Q: The target is a short-chain dehydrogenase, with this sequence: MSNQAKILIVGGTSAIAEHCARLWLKQQPCEVILLGRDQDKLQRVANDLKVRTPQANIQLQTVDFLNAAAIQDCIDSINQQGKIDIALVAHGNLPDQEQCQNDLVQCQQAIEVNALSPVLFTEIIAKHMIEHNHGKLAVIGSVAGDRGRKSNYVYGASKALLDKYLQGLQHRLALIGSQVTATLIKPGPTATPMTAGMSGKGKLASPEQVANDIVQGIDKGKLTIYTPGKWAIIMMIIRNLPFFLFKKMDI

The starting minibinder has this sequence: SDPDDGAVKRATSDLLRYLVQQRERSEDMVPAIINIFIVLRSRDPDVLARSAARLEPALRYQPSLPEPLRRLIRAVLKWYRNKVAAQ

In silico complex, binder last:
């Protein structure tokens, strides 16, 4: 095998994930494996990465993100070809909160894509990394997981599930003395194609800055990254508001 | 509605708005924020009194704290004094 780092990105069409891939390709010789559900979207991401870095080594795979056996087979196959050095689990979407309230199928699908699927990918990737005693695993959560709010509590609950899951995995890694690190990433609102119609400048962080914080924090093996860093203080305030105040605030 | 609760709510909202507009943290606000929430959340009078006492020096000796946080500290101390006076 070459001395190239093997970097796995689950949810390879995420805007944050694309910017992380750009940084990794510029910083080191690496093979980037993009997993997604849509081959055409993956190909567009790969084409953009190759324009920026013409000699980039990029592999694409599709997999059913809700099928445990397919996920296991996919990750087992990738690991069989060489150990994974960095894995970023980046998939999810922001559901319409009112739709989740009025349609239990939408509610179920939101939790499946934002919580269940990332847990399944993380668990099988962690298994292989622990067996090799090597790897840096990161999962994109959200500040929304720090406290349930009227506007997005189905999404927030999904991201809170990831938070508690990652805390347990981090605790296991520490107790067994593993060199593997697991990082939970908590972005605030970030400018992406999904938010392109929003007019409020200054409300959205640049995906470049968010990706830079992520790549640096993963490299350092941080347990939790708020990005941009101001969100650590903002969410400390929000988490700690007593309900008699919180109930009066539409935040 | 309680007027003191309203002042704390408004000052909290102002602080959150201020922080969202910043690119990075400008100073270490964490100790003051911790004591604010101990005052707002604790049911132990001795814990409350100690934390309120830690907030007074912040107003006098940390002039670099952002004005929204200073307003929140003042609102919380007033809320606390009214709570103590009602006992």
């Amino acid at each position: 095998m070459s001395n190239q780092a093997k970097i796995l990105i689950v949810g390879g069409t995420s805007a944050i994930a694309e910017h992380c891939a750009r940084l990794w390709l510029k910083q080191q010789p690496c093979e980037v494996i993009l997993l997604g559900r849509d081959q055409d979207k993956l190909q567009r991401v790969a084409n953009d990465l190759k324009v920026r870095t013409p000699q980039a080594n990029i592999q694409l795979q599709t997999v059913d993100f809700l099928n445990a056996a397919a996920i296991q087979d996919c990750i087992d196959s990738i690991n069989q070809q060489g150990k994974i050095d960095i894995a970023l689990v980046a998939h999810g979407n922001l559901p319409d909160q009112e739709q989740c309230q009025n349609d239990l199928v939408q509610c179920q699908q939101a939790i499946e894509v934002n919580a269940l699927s990332p847990v399944l990918f993380t668990e099988i990737i962690a298994k292989h990394m622990i067996e090799h005693n090597h790897g840096k695993l990161a999962v994109i959560g959200s500040v929304a997981g720090d406290r349930g709010r009227k506007s997005n509590y189905v999404y927030g609950a999904s991201k809170a599930l990831l938070d508690k899951y990652l805390q347990g995995l981090q605790h296991r890694l520490a107790l067994i003395g593993s060199q593997v690190t697991a990082t939970l990433i908590k972005p605030g609102p970030t400018a992406t194609p999904m938010t392109a119609g929003m007019s409020g400048k200054g409300k959205l962080a640049s995906p470049e800055q968010v990706a830079n914080d992520i790549v640096q924090g993963i490299d350092k093996g941080k347990l939790t990254i708020y990005t941009p860093g101001k969100w650590a203080i903002i969410m400390m305030i929000i988490r700690n508001l007593p309900f008699f105040l919180f109930k009066k605030m539409d935040i | 509605s309680d007027p003191d609760d309203g002042a704390v709510k408004r000052a909290t909202s102002d602080l959150l708005r201020y922080l969202v507009q910043q690119r990075e943290r400008s100073e270490d606000m964490v100790p003051a924020i911790i004591n604010i929430f101990i005052v707002l959340r604790s049911r132990d009078p001795d814990v409350l009194a100690r934390s309120a006492a830690r907030l007074e020096p912040a107003l006098r000796y940390q002039p670099s704290l952002p004005e929204p946080l200073r307003r929140l500290i003042r609102a919380v101390l007033k809320w606390y004094r009214n709570k103590v006076a009602a006992q």

A: Nothing here is measured; the structures and all effects on binding are computed predictions.

Q: Does L40H make this design a weaker binder of the target?

A: Yes, it is predicted to be much weaker. Leu40, in the binder's second helix, rests against the target's Pro242 and Leu245. With histidine there, the binder cannot be placed reliably, which suggests that a polar ring suits this nonpolar patch poorly. The starting sequence remains the working design.

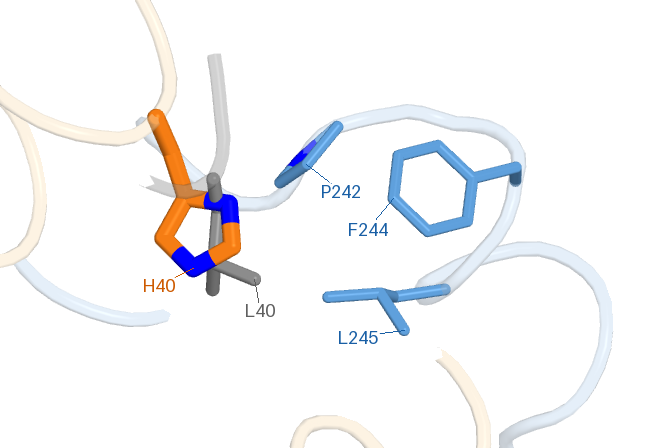
L40H beside target Pro242, Phe244 and Leu245, with the old side chain gray, the new one orange and target residues blue. Here and below, any dashes link polar atoms that lie close in one sampled model; the text goes by what most predictions agree on, which may be fewer bonds.

Q: L19I/E24F would impair recognition of the target. True?

A: True, recognition is predicted to suffer, so neither substitution stays. In the binder's first helix, Ile19 meets target Ile234 as leucine does, while loop position 24 has no steady contact either way. Elsewhere the binder gains packing on target Ile233 and Ile234 but loses it on Met236, along with hydrogen bonds from its own Gln22 and Arg41. Neither substitution can be blamed alone.

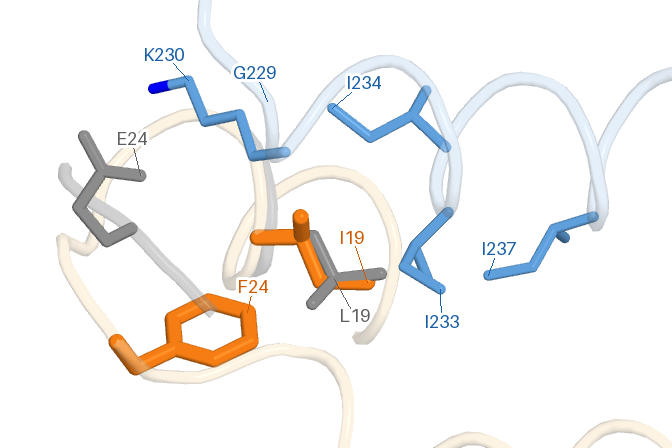
L19I/E24F near target Lys230, Ile233, Ile234 and Ile237.

Q: Would swapping the working design for the Q22M/R41A variant improve our hit?

A: No, it is a predicted setback. Binder loop position 22 keeps its hydrogen bond to target Lys230, which runs through the backbone. In the second helix, however, alanine loses Arg41's hydrogen bond to target Asn240 and its packing against Pro242. That seems the likelier cost, though the substitutions come together.

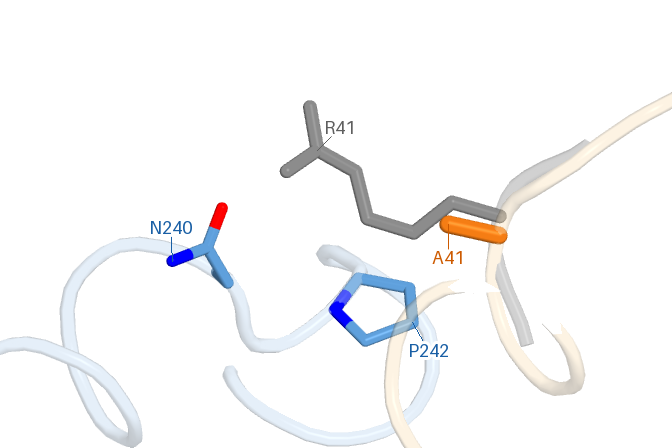
R41A beside target Asn240 and Pro242.

Q: Is the L16F/R41Y variant expected to keep, gain or lose binding?

A: It is expected to lose a great deal. Binder Leu16, in the first helix, lies against target Ile237 and Ile238, and binder Arg41 engages Asn240 and Pro242. The variant has no dependable bound arrangement. Either bulky ring might fit badly, but their effects cannot be separated.

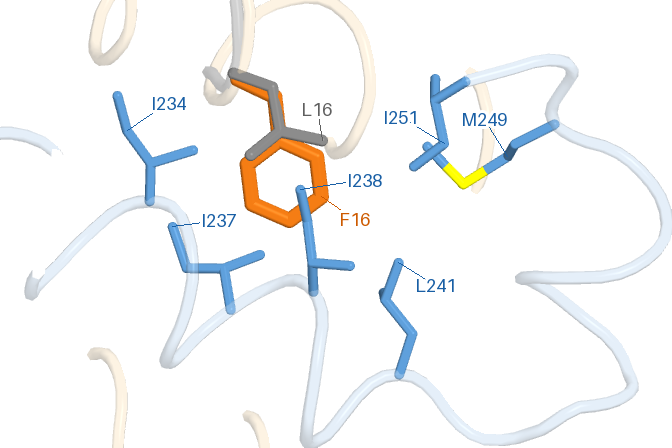
L16F laid onto the earlier design's pose, near target Ile234, Ile237, Ile238 and Leu241.

Q: How does D5W/R41Q compare with the working design in affinity?

A: Its predicted affinity falls short. In the binder's first helix, Trp5 keeps Asp5's contact with target Phe244 and adds Leu245, but gives up the salt bridge to Lys248. Binder Gln41 still touches target Pro242 and hydrogen bonds to Asn240, at its backbone. The added packing may not repay the lost charge pairing, though glutamine could also contribute.

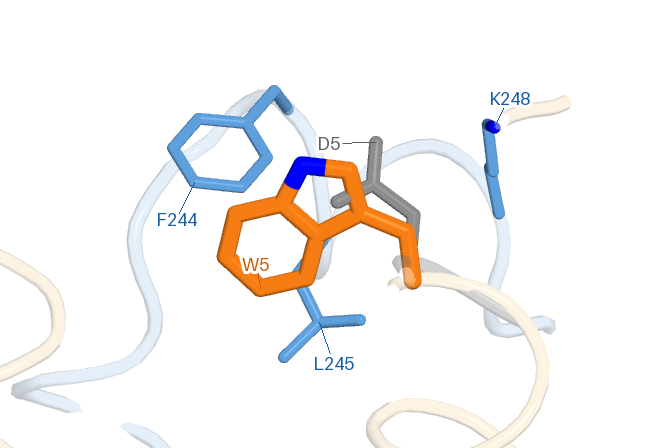
D5W beside target Phe244, Leu245 and Lys248.

Q: Is D2E/G6D likely to be harmful to binding?

A: No, it is predicted to help, and it becomes the working design. Neither of these first-helix positions has a steady contact beforehand. Now binder Asp6 forms a salt bridge with target Lys248, taking over from Asp5, and Glu2 grazes the same lysine. The pair plausibly places negative charge better around that positive side chain.

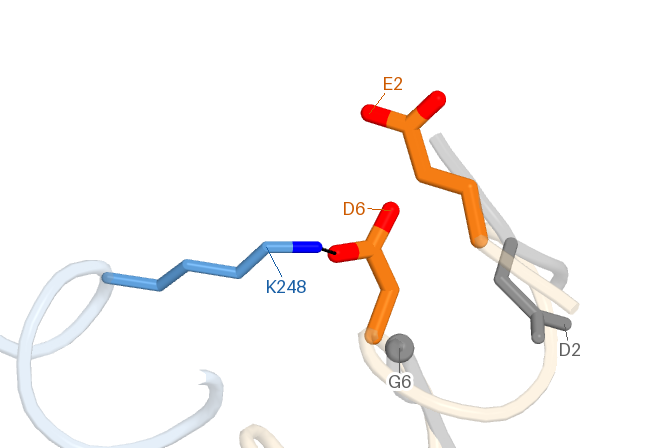
D2E/G6D beside target Lys248.

Q: Does L15I make the design a weaker binder?

A: Yes, weaker in the prediction. Leu15 in the binder's first helix sits against target Ile237, which isoleucine only brushes, and binder Arg41 loses its contact with target Pro242. Isoleucine is just as nonpolar but branches closer to the backbone, so shape probably matters here.

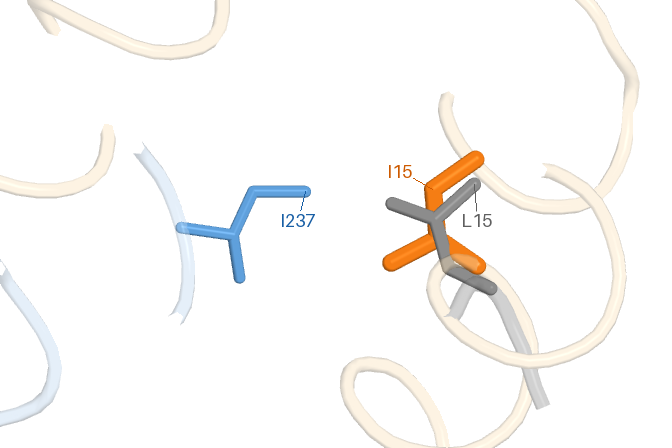
L15I beside target Ile237.

Q: F37W would impair recognition of the target. True?

A: True, modelled recognition is impaired. Phe37, in the binder's second helix, touches target Ile237, Asn240 and Leu241, whereas tryptophan keeps only Asn240. Binder Arg23 also comes close to target Lys203, a like charge. The larger ring may be hard to accommodate.

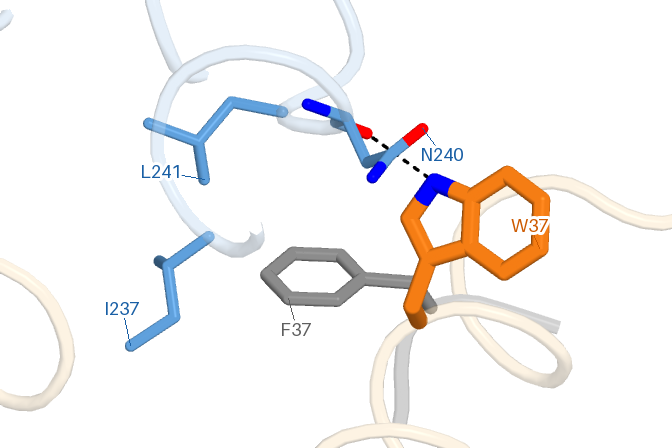
F37W beside target Ile237, Asn240 and Leu241.

Q: Would moving to the L19E variant improve our hit?

A: No, the prediction is a severe setback. Binder Leu19 covers target Ile234, and with glutamate no trustworthy complex emerges. Burying a charge against a hydrocarbon side chain means stripping away its water for little return, which is the likely problem.

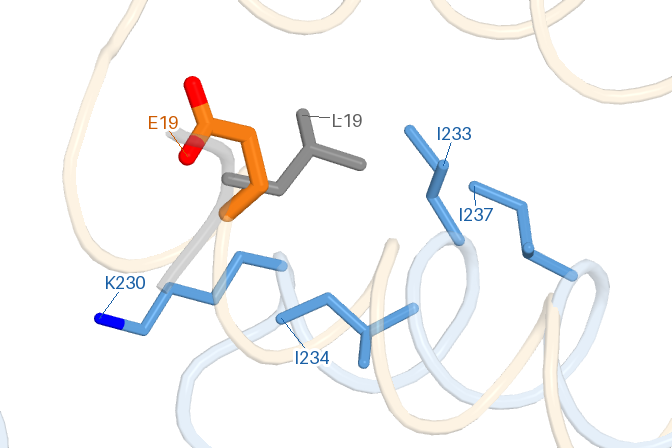
L19E laid onto the earlier design's pose, near target Lys230, Ile233, Ile234 and Ile237.

Q: Should I expect L40R to keep, gain or lose binding?

A: Expect a large loss. In place of binder Leu40's fit against target Pro242 and Leu245, there is no reliable placement at all. As with histidine, a polar side chain appears unwelcome on this patch.

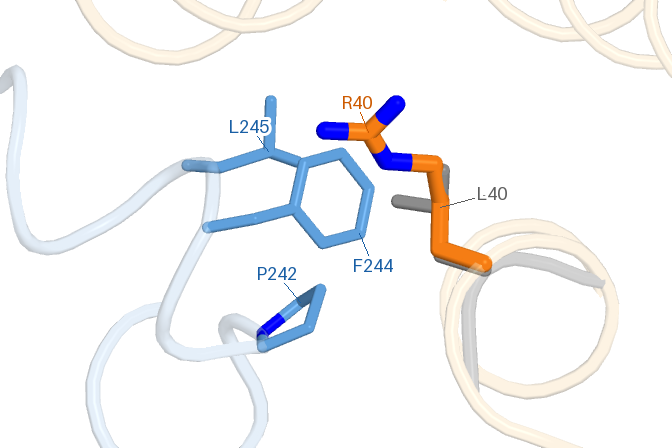
L40R laid onto the earlier design's pose, near target Pro242, Phe244 and Leu245.

Q: How does the affinity of V20P compare with that of the working design?

A: It is predicted to fall far short. Val20, at the end of the binder's first helix, touches target Lys203 and Trp231 and makes a backbone hydrogen bond to Lys230. Proline keeps that bond but trades the packing for contact with target Ile234. Its rigid ring and missing amide hydrogen may also distort the end of the helix.

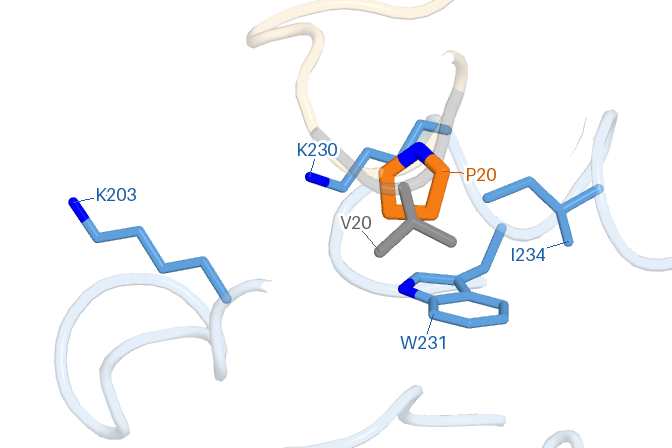
V20P among target Lys203, Lys230, Trp231 and Ile234.

Q: Is L15K likely to harm binding?

A: Yes, the predicted harm is large. Binder Leu15 offers target Ile237 a nonpolar partner, while the lysine variant settles into no convincing position. A charge here seems to be tolerated even less than isoleucine's altered shape.

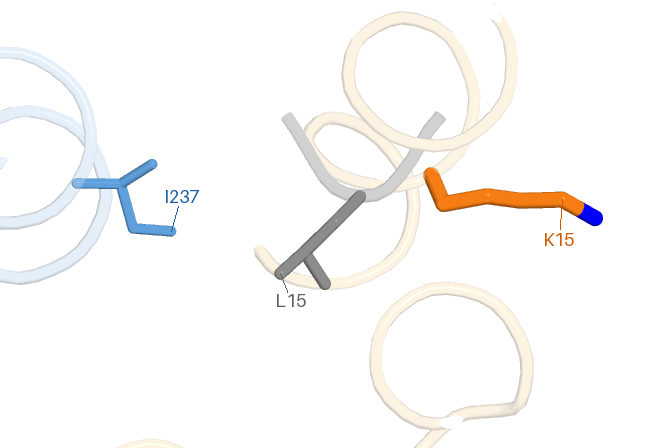
L15K laid onto the earlier design's pose, beside target Ile237.

Q: Does R25I make this a weaker binder?

A: No, it is predicted to be a stronger one, and the working design takes it on. Arg25, in the loop after the binder's first helix, lies along target Gly229, Lys230 and Ile233. Isoleucine leaves Gly229 and reaches Ile234, while binder Phe37 gains contact with target Pro242. A nonpolar side chain probably suits those isoleucines better, and it removes a positive charge next to target Lys230.

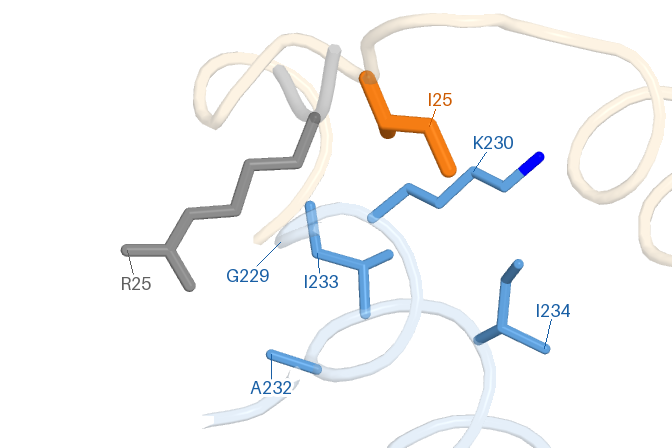
R25I beside target Gly229, Lys230, Ile233 and Ile234.

Q: T12K/L16W would impair recognition. True?

A: True, and severely, according to the prediction. In the binder's first helix, Thr12 meets target Met249, and Leu16 meets Ile237 and Ile238. The variant's position on the target is uncertain. A charge or an oversized ring could each disrupt this nonpolar stretch, and the step does not distinguish them.

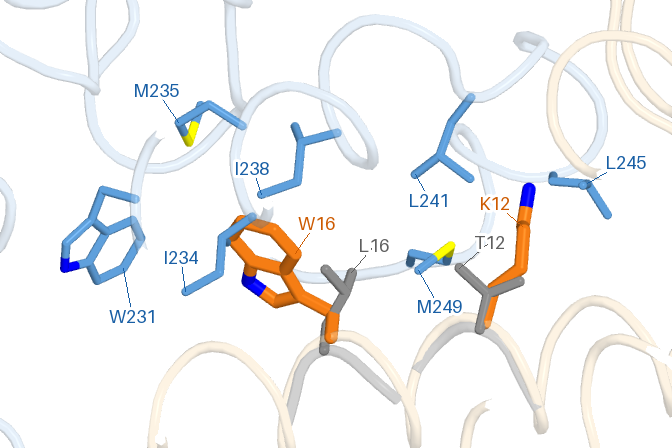
T12K/L16W laid onto the earlier design's pose, near target Ile234, Ile238, Leu241 and Met249.

Q: Would swapping the working design for the K9A variant improve our hit?

A: Yes, it is a predicted improvement and is carried forward. Ala9, in the binder's first helix, touches target Lys248 and Met249 just as lysine does. Binder Asp5, Thr12 and Val20 gain packing against target Lys248, Leu241 and Trp231, respectively. Removing a long, positive side chain beside Lys248 may relieve repulsion and let the helix settle.

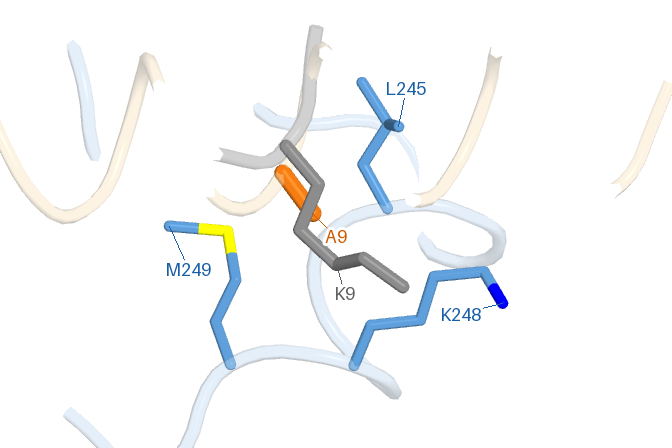
K9A beside target Leu245, Lys248 and Met249.

Q: Is F37L expected to keep, gain or lose binding?

A: It is expected to gain, and it joins the working design. Binder Leu37 keeps target Asn240 but loses Ile237 and Leu241. Binder Arg41 shifts its packing from target Pro242 to Asn240, and binder Val30 leaves target Met236. These contacts do not explain the gain, since tryptophan also keeps only Asn240 and fares worse. A smaller side chain may simply fit more easily.

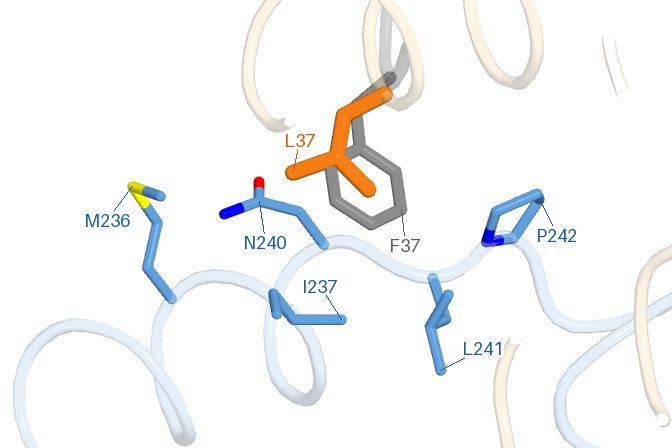
F37L near target Met236, Ile237, Asn240, Leu241 and Pro242.

Q: How does D6E compare with the working design in affinity?

A: The two match closely in predicted affinity, so the binder keeps Asp6. Glutamate preserves the salt bridge to target Lys248 and adds some packing against it. The negative charge appears to matter more than the length of the side chain.

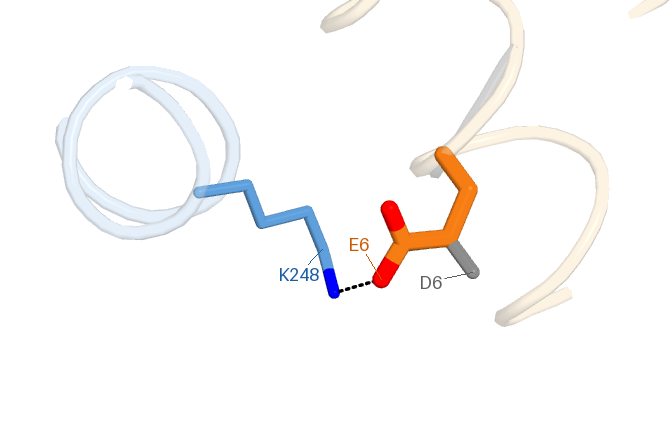
D6E beside target Lys248.

Q: Is L40F/P57D likely to be harmful to binding?

A: No, it is predicted to be neutral, and the working design stays as it is. Binder Phe40 keeps leucine's contacts with target Pro242 and Leu245 and adds Leu241. Position 57, in the binder's third helix, has no steady target contact before or after. This fits a need for nonpolar character at position 40, although the substitutions could offset each other.

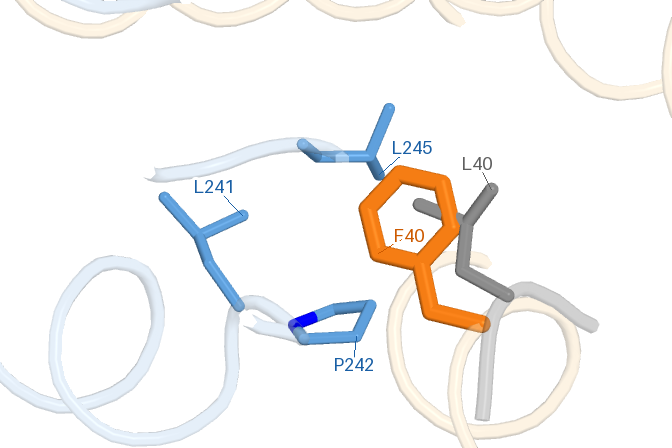
L40F beside target Leu241, Pro242 and Leu245.

Q: Which design comes out best overall?

A: The one carrying D2E/G6D/K9A/R25I/F37L. It is predicted to bind far better than the starting design, and its interface is modelled with confidence. Its sequence is: SEPDDDAVARATSDLLRYLVQQREISEDMVPAIINILIVLRSRDPDVLARSAARLEPALRYQPSLPEPLRRLIRAVLKWYRNKVAAQ

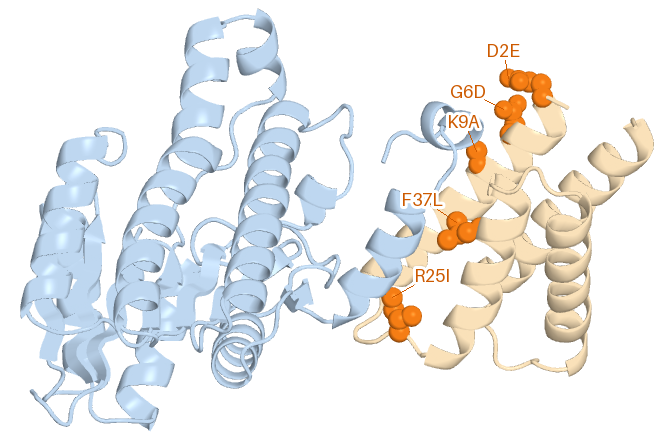
The whole final complex, with the target pale blue, the binder pale orange and the side chains that differ from the start as orange spheres.

Q: What does this target want from a binder?

A: The predictions favor a nonpolar face laid against the target's hydrophobic stretch from Trp231 to Met249. On the binder's first helix, Val8, Thr12, Leu16, Leu19 and Val20 supply much of that face. Leucine is also preferred over isoleucine or lysine at position 15, although it has no steady contact in the final complex. Binder Ile25, Val30 and Ile33 extend the face over target Ile233, Ile234, Met236 and Ile237, and binder Trp79 meets target Phe244. Binder position 37 does better with leucine than with either aromatic ring, while position 40 takes leucine and apparently phenylalanine.

Around that face, the predictions favor acidic binder residues at positions 2 and 6 to pair with target Lys248, with a small, uncharged residue at position 9. The best design also retains backbone hydrogen bonds from its Val20 and Gln22 to target Lys230, and a hydrogen bond from its Arg41 to target Asn240. Every variant replacing Arg41 fares worse, though always alongside another substitution.

What they disfavor in the binder is charge at positions 15, 19 and 40, histidine at 40, proline at 20 and tryptophan at 37. Large rings at 16 and lysine at 12 are suspect too, on the evidence of paired substitutions only.